Side-chain replacements in a nanobody designed against MJ0127

The target is the putative RNase MJ0127 from Methanocaldococcus jannaschii.

Target sequence: MPKKDVRAFLYDILENMKDIIDFTNDMTFDEFLKDKKTQKAVIRSLEVIGEAVKNLPEDFINKYPQVPWKGMARLRDKLIHHYFGINYEIIWDIVINKVPNDIKEIEEIIKDIEGEDENSI

Starting nanobody, numbered sequentially along the chain: EVQLVESGGGVVQPGGSLRLSCAASGFTFSNYAMYWYRQAAGIERELIASINTADKGPYVKSVKGRFTISRDNSENTMYLQMNSLRAEDTGLYYCAKLRGDPYDLVLYPRDEVYYWGQGTLVTVSS

Co-folded model of the target and the binder:
């Protein structure tokens, strides 16, 4: 897979993570549990993230193990197959405690990739 | 072995303050988000605050502005500073840590996803 195709998937992942942050901005957990529209928007964004991760080459995901790529893909598979029984406390944990760090890690990876292009030839 | 030990509970008057501590061991504390739950008599445990690895975290509406969660990664300890305490804050306060990666836990009920401490009792007397 060409480098620019990988970057396109990374930017898709990053955009959807930033959407999740935007959807839940200033929201408390109590409010999230009662807001079915926001819940569905967050779930959809997580599904898109996991699908984009599935398009990343195995070599790429092994190079950057600091991001839970395979976990994101497994999450997507659970969400599309089990539209009931979702534990929204755990979805909230992902939003508040995982997504912000994953954004930072993916931004660092993008800088690393773009820095390699600048230093090549 | 993961161990979580809460302390700092006690009896206070309304309007008073308490600081709870959660001493953690058996895992790399700085790598994990941490949680405070509370349980009033006859009610299920409720999440009241969490703190991510960047020392930030949300609160539920009933405690926002009165409680402050914090962590000291060098001491493997999480704190809950509770101010302006009310009678409805009475209960057992538990710290908690997820048993695994949250990406793998979305189809499990609450009672199966956490390591829990024993709890520390907070009583706000009239």
């Amino acid at each position: 897979m060409p480098k620019k195709d990988v970057r396109a998937f990374l930017y898709d992942i990053l955009e959807n993570m930033k959407d999740i942050i935007d959807f839940t901005n200033d929201m408390t957990f109590d409010e999230f549990l009662k807001d079915k529209k926001t819940q569905k928007a967050v779930i959809r964004s997580l599904e898109v993230i996991g699908e984009a991760v599935k398009n990343l080459p195995e070599d790429f995901i092994n190079k950057y193990p600091q991001v839970p790529w395979k976990g994101m893909a497994r999450l997507r598979d659970k969400l599309i197959h089990h539209y009931f029984g979702i534990n929204y406390e755990i979805i909230w944990d992902i939003v508040i405690n995982k997504v912000p760090n994953d954004i930072k890690e993916i931004e660092e990876i993008i800088k690393d990739i773009e820095g390699e292009d600048e230093n090549s030839i | 072995e993961v161990q979580l030990v809460e302390s700092g509970g006690g009896v206070v008057q309304p309007g008073g303050s308490l600081r709870l501590s959660c001493a953690a061991s058996g895992f790399t504390f700085s790598n994990y988000a941490m949680y405070w739950y509370r349980q009033a008599a006859g009610i299920e445990r409720e999440l009241i605050a969490s703190i991510n690895t960047a020392d930030k975290g949300p609160y539920v509406k009933s405690v926002k502005g009165r409680f402050t969660i914090s962590r000291d990664n060098s001491e493997n300890t999480m704190y809950l500073q509770m101010n302006s305490l009310r009678a409805e804050d009475t209960g057992l306060y538990y710290c908690a840590k997820l048993r695994g990666d949250p990406y793998d836990l979305v189809l499990y009920p609450r009672d199966e996803v956490y390591y829990w401490g024993q709890g520390t009792l907070v009583t706000v007397s009239s």

All structures and outcomes here are computed rather than measured, so read every effect on binding as a prediction.

Step 1 is Asp104Phe in the nanobody's CDR3, and the calculation disfavors it. The aspartate forms salt bridges with target Arg74 and Lys78, whereas phenylalanine only rests against Arg74. Binder Val106 and Leu107 also lose some packing. A neutral ring seems a poor exchange for a carboxylate beside this basic patch, and the starting sequence remains the working design.

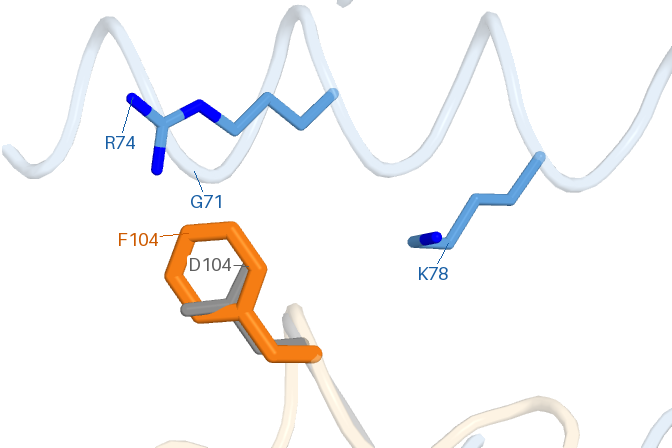
Asp104Phe near target Gly71, Arg74 and Lys78, with the old side chain in gray, the new one in orange and target residues in blue. Only one of the repeated predictions is pictured each time, with dashes for its possible hydrogen bonds; the text goes by what most predictions agree on, which may be fewer bonds.

Step 2, Ala33Asn/Ser50His/Asp101Trp, changes a residue in each CDR and is disfavored. His50 gains a hydrogen bond to target Asn97, but Asn33 and Trp101 only graze the surface. Meanwhile binder Asp104 loses its salt bridge to target Lys78, and Pro58 and Pro102 come away from target Ile96 and Lys98, respectively. Those losses may outweigh the new bond.

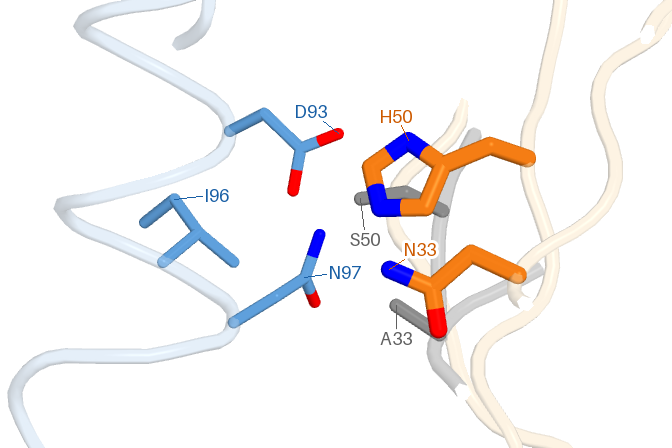
Ala33Asn and Ser50His beside target Asp93, Ile96 and Asn97.

Step 3 tries Ser30Gly/Ala54Asp/Val113Ser, which the calculation disfavors. Positions 30 in CDR1 and 54 in CDR2 make no lasting contact with the target in either form. In CDR3, Val113 lies against target Ile90, which the smaller, polar serine hardly reaches. Lost hydrophobic packing is a plausible cause, though the other replacements could affect loop shape.

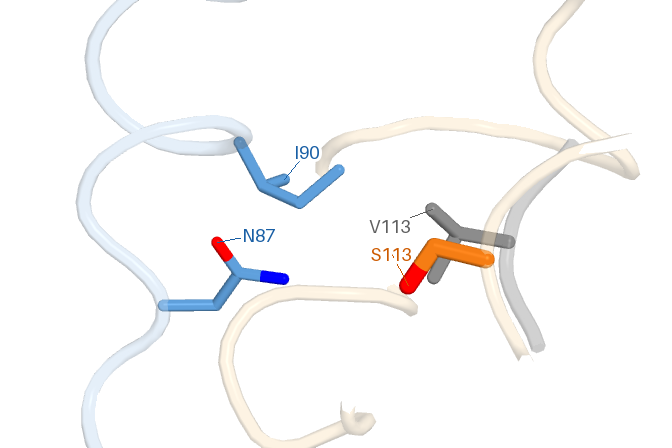
Val113Ser with target Asn87 and Ile90.

In step 4, Tyr35Asn/Ile51Tyr/Leu105Ile is disfavored. Tyr35 in CDR1 packs against target Asp93 and hydrogen-bonds to it, and asparagine appears too short to do the same. Tyr51 in CDR2 only brushes target Asn97, while Ile105 in CDR3 keeps leucine's contact with target Ile90. Some packing appears elsewhere, but binder Tyr37 loses its hydrogen bond to target Glu89, and Asp104 its salt bridge to target Lys78.

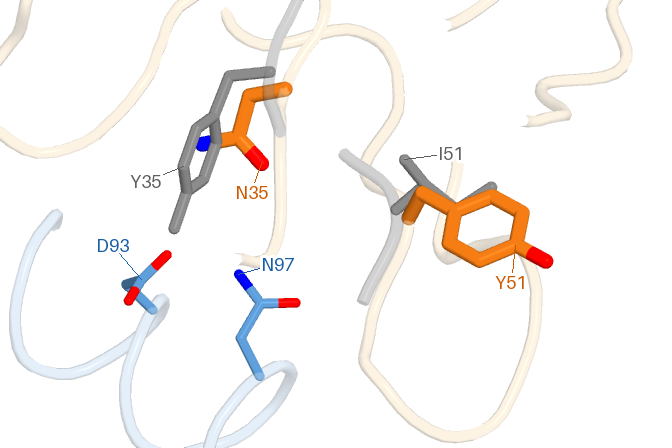
Tyr35Asn and Ile51Tyr near target Asp93 and Asn97.

Step 5 puts Pro102Ser/Val106Ile/Leu107Gly into CDR3, and the calculation favors the working design over it. Ser102 trades proline's packing against target Ile94 and Lys98 for a hydrogen bond to Asp93. Ile106 keeps valine's contacts and also reaches target Leu79, His82 and Ile91. Glycine, however, removes the side chain that covered target Lys78, His82 and Ile86. That gap, or the added loop flexibility, may offset the gains.

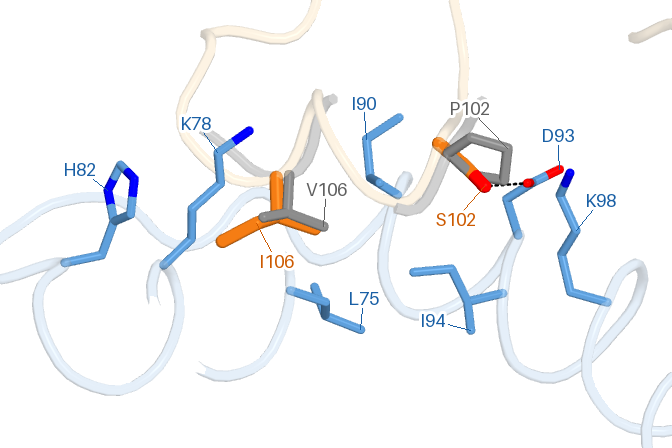
Val106Ile and Pro102Ser among target Leu75, Lys78, His82, Ile90, Asp93, Ile94 and Lys98.

Step 6, Asp104Phe/Leu105Asn/Val106Ile in the same loop, comes out disfavored. Phe104 again gives up the salt bridges to target Arg74 and Lys78, and polar Asn105 largely lets go of target Ile90. Ile106 adds a contact with target Leu79. Step 1 makes Phe104 a likely contributor, while the effect of Ile106 alone remains unknown.

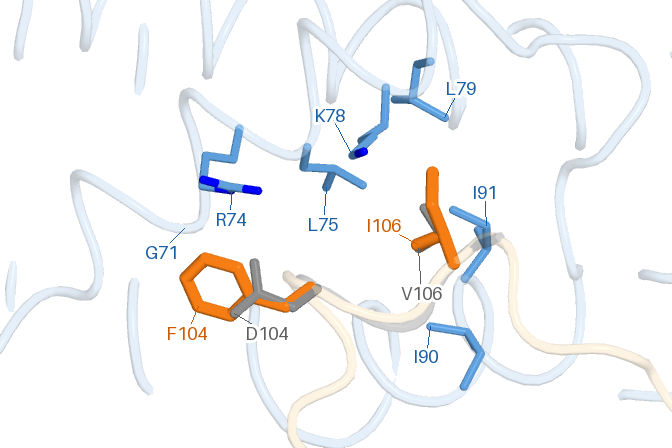
Val106Ile and Asp104Phe with target Gly71, Arg74, Leu75, Lys78, Leu79, Ile90 and Ile91.

Step 7 tries Pro58Tyr/Pro102Ser/Val113Leu, which the calculation favors, so all three enter the working design. In CDR2, Tyr58 keeps proline's contact with target Ile96 but not with Trp92. Ser102 leaves target Ile94 and Lys98 to hydrogen-bond with Asp93, and binder Asp101 picks up a salt bridge to target Lys98. Leu113 preserves the hydrophobic contact with target Ile90. This step alone cannot show which replacement matters most.

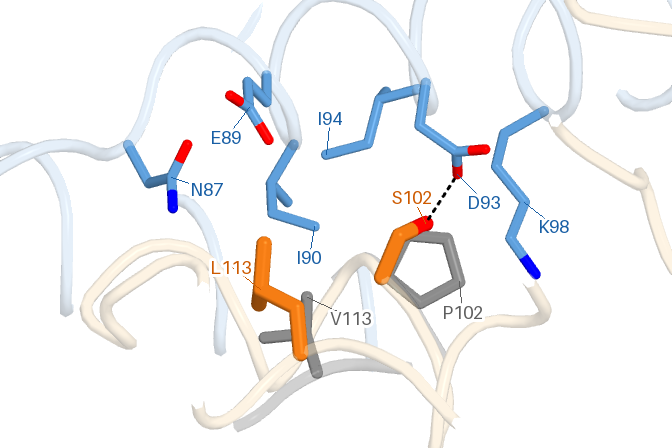
Pro102Ser and Val113Leu near target Asn87, Glu89, Ile90, Asp93, Ile94 and Lys98.

In step 8, the CDR3 set Tyr103Ile/Leu105Ile/Tyr108His is disfavored against the updated working design. The Tyr103 ring sits among target Pro68, Gly71, Met72, Leu75, Ile94 and Lys98, with a hydrogen bond to target Asp102. Isoleucine gains a backbone hydrogen bond to target Lys78 but loses Pro68, Met72 and Asp102, suggesting that it underfills the pocket. Ile105 still meets target Ile90, while His108 loses the backbone hydrogen bond to target Asn87.

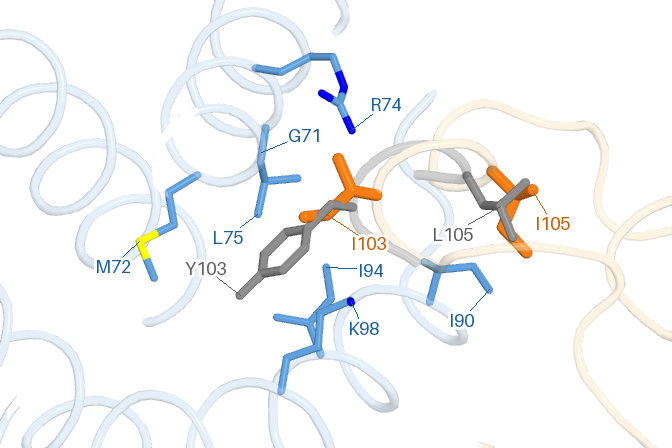
Tyr103Ile and Leu105Ile with target Gly71, Met72, Arg74, Leu75, Ile90, Ile94 and Lys98.

Step 9, Ala33Lys/Asp104Glu/Tyr108Ser, is strongly disfavored. Glu104 retains the salt bridges to target Arg74 and Lys78, and Ser108 retains the backbone bond to target Asn87. In CDR1, where alanine simply rests on target Asn97, Lys33 adds a salt bridge to Asp93 but brings its positive charge close to target Lys98. Binder Tyr35, Tyr37 and Asn52 all lose hydrogen bonds to the target. Crowding and repulsion from the lysine are a reasonable guess, although it is not tested alone.

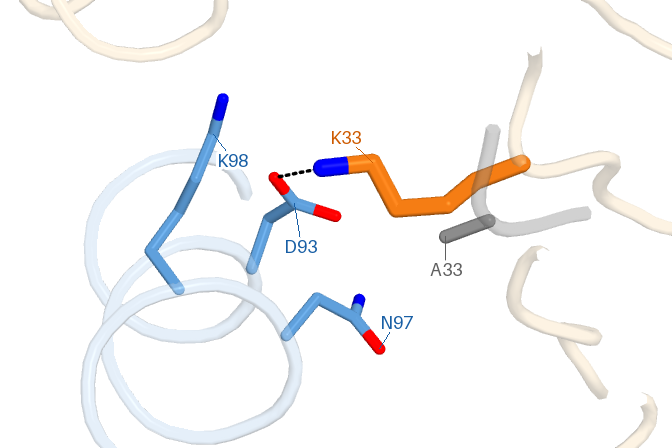
Ala33Lys beside target Asp93, Asn97 and Lys98.

Step 10 makes Tyr58Pro/Leu107Phe/Leu113Ser, and the calculation disfavors the result. Phe107 spreads further than leucine, adding target Leu79, Gly85 and Ile86 to Lys78 and His82. But Ser113 loses most of the contact with target Ile90, as in step 3, and Pro58 touches target Trp92 instead of Ile96. Binder Asn52 also loses its hold on target Ile96 and Asn97. Broader packing at position 107 apparently does not compensate.

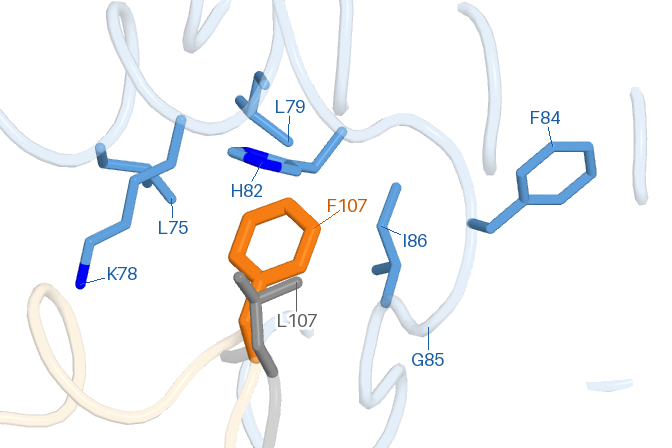
Leu107Phe among target Leu75, Lys78, Leu79, His82, Phe84, Gly85 and Ile86.

Step 11 is Tyr103Phe alone, which is favored and carried forward. The ring keeps all its packing partners, while removing the hydroxyl ends the hydrogen bond to target Asp102. Binder Tyr35 also loses its bond to target Asn97. A hydroxyl must shed water to enter a largely nonpolar pocket, and here its hydrogen bond may not repay that cost. Together with step 8, this suggests that the ring is the useful part.

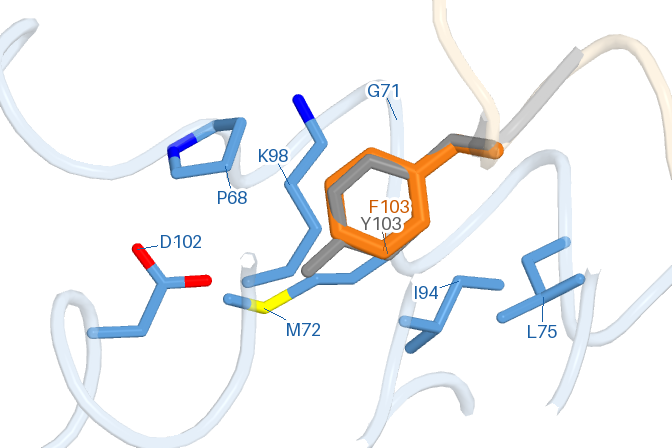
Tyr103Phe with target Pro68, Gly71, Met72, Leu75, Ile94, Lys98 and Asp102.

Step 12, Ser102Pro, restores the original CDR3 residue and is disfavored. Proline regains packing against target Ile94 and Lys98 but cannot supply serine's hydrogen bond to Asp93. Next door, binder Asp101 switches its salt bridge from target Lys98 to Arg74. In this background the polar arrangement seems more valuable, and Ser102 stays.

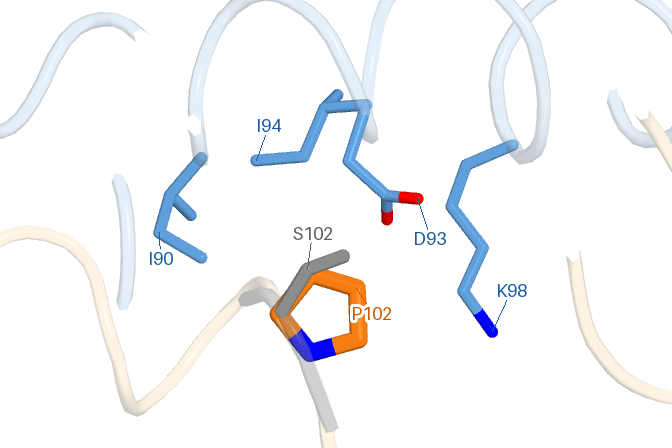
Ser102Pro near target Ile90, Asp93, Ile94 and Lys98.

Step 13 tries Ser102Leu/Val106Met/Tyr108Asn, which the calculation disfavors by a wide margin. In the working design, Ser102 bonds to target Asp93, Val106 nestles against target Leu75, Lys78, Ile90 and Ile91, and the backbones of Val106 and Tyr108 bond to target Asn87. The variant cannot be placed reliably on the target, so its contacts offer no explanation. Bulkier side chains at 102 and 106 might keep CDR3 from seating.

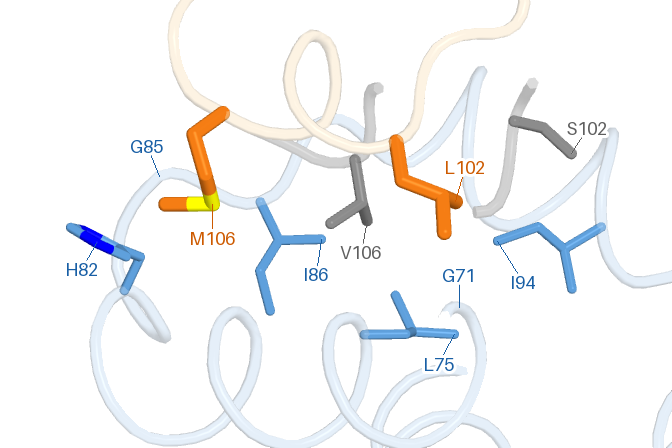
Val106Met and Ser102Leu, with the previous binder overlaid on the new pose, near target Gly71, Leu75, His82, Gly85, Ile86 and Ile94.

In step 14, Phe29Leu/Ser102Pro/Leu107Asp is favored and becomes the working design. Binder position 29 in CDR1 has no stable target contact before or after. Pro102 loses serine's hydrogen bond but packs against target Asp93, Ile94 and Lys98. Asp107 gives up leucine's contacts with target His82 and Ile86 and forms a salt bridge with Lys78, while binder Asp104 exchanges its own bridge to that lysine for a backbone hydrogen bond. Since Ser102Pro alone is disfavored, the gain probably depends on its companions. The new charge pair is the visible candidate, but an indirect effect of Leu29 is possible.

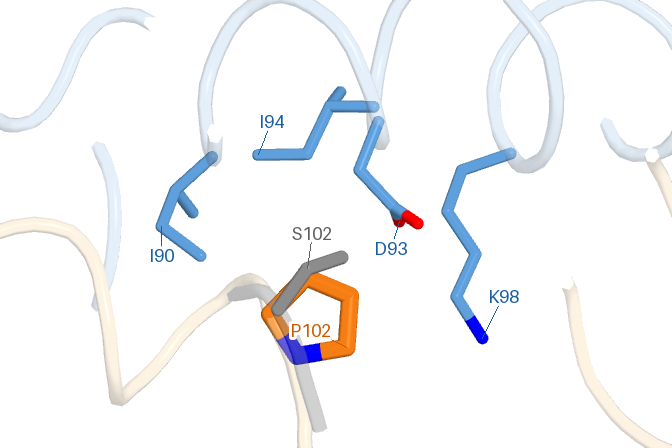
Ser102Pro with target Ile90, Asp93, Ile94 and Lys98 around it.

Step 15 is Tyr58Pro in CDR2, and the calculation strongly disfavors it, so tyrosine stays. As in step 10, proline meets target Trp92 in place of Ile96, and binder Asn52 loses its hydrogen bond to the Ile96 backbone. Binder Ala33 and Tyr35 also lose packing against target Asn97 and Asp93, respectively. This single replacement isolates the value of Tyr58, which may help seat the surrounding residues.

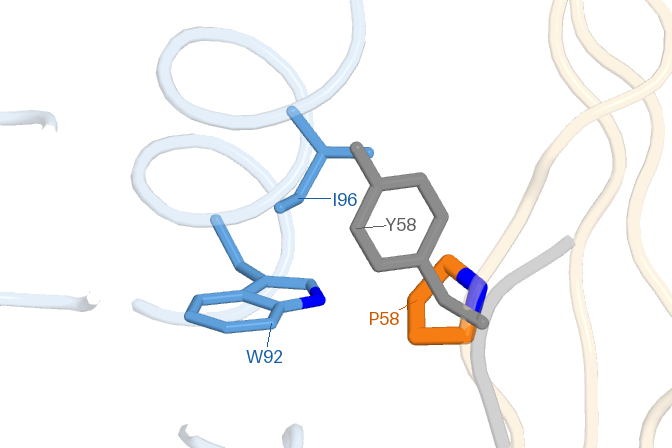
Tyr58Pro beside target Trp92 and Ile96.

The best design overall is the one from step 14, which is strongly favored over the start and has a confidently predicted interface. It carries Phe29Leu/Pro58Tyr/Tyr103Phe/Leu107Asp/Val113Leu, with position 102 back at proline.

Final sequence: EVQLVESGGGVVQPGGSLRLSCAASGFTLSNYAMYWYRQAAGIERELIASINTADKGYYVKSVKGRFTISRDNSENTMYLQMNSLRAEDTGLYYCAKLRGDPFDLVDYPRDELYYWGQGTLVTVSS

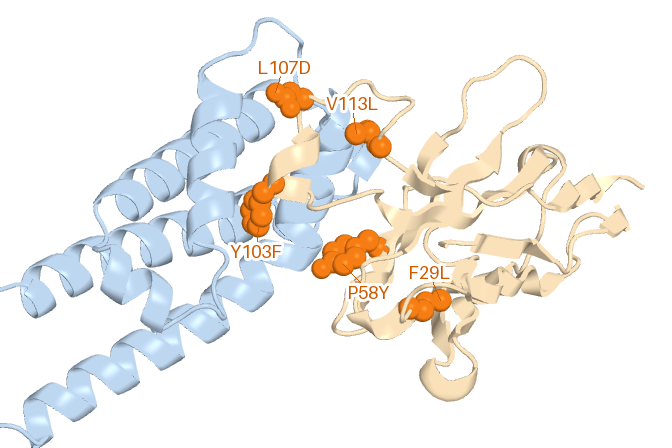
The whole final complex, with the target in pale blue, the binder in pale orange and side chains that differ from the start as orange spheres.

Against this target, the predictions favor a CDR3 that combines hydrophobic packing with acidic side chains. Binder Phe103 fills the pocket around target Met72, Leu75 and Ile94, and aliphatic residues at 105, 106 and 113 cover target Ile90. Aspartates at 101, 104 and 107 face target Arg74 and Lys78, Arg110 pairs with target Glu89, and the loop backbone bonds to target Asn87. At 102, serine is preferred in a direct comparison, though the best design accommodates proline.

Outside CDR3, the favored models place Tyr58 against target Ile96, Tyr35 against target Asp93, and a small Ala33 beside target Asn97. Framework Leu47, Val60 and Lys61 meet target residues 28 to 31 but are never varied. The clearest evidence, from single replacements, favors tyrosine over proline at 58, phenylalanine over tyrosine at 103, and aspartate over phenylalanine at 104. With less certainty, the combined steps argue against lysine at 33, asparagine at 35, isoleucine at 103, glycine at 107, small polar residues facing target Ile90, and enlarging 102 and 106 together.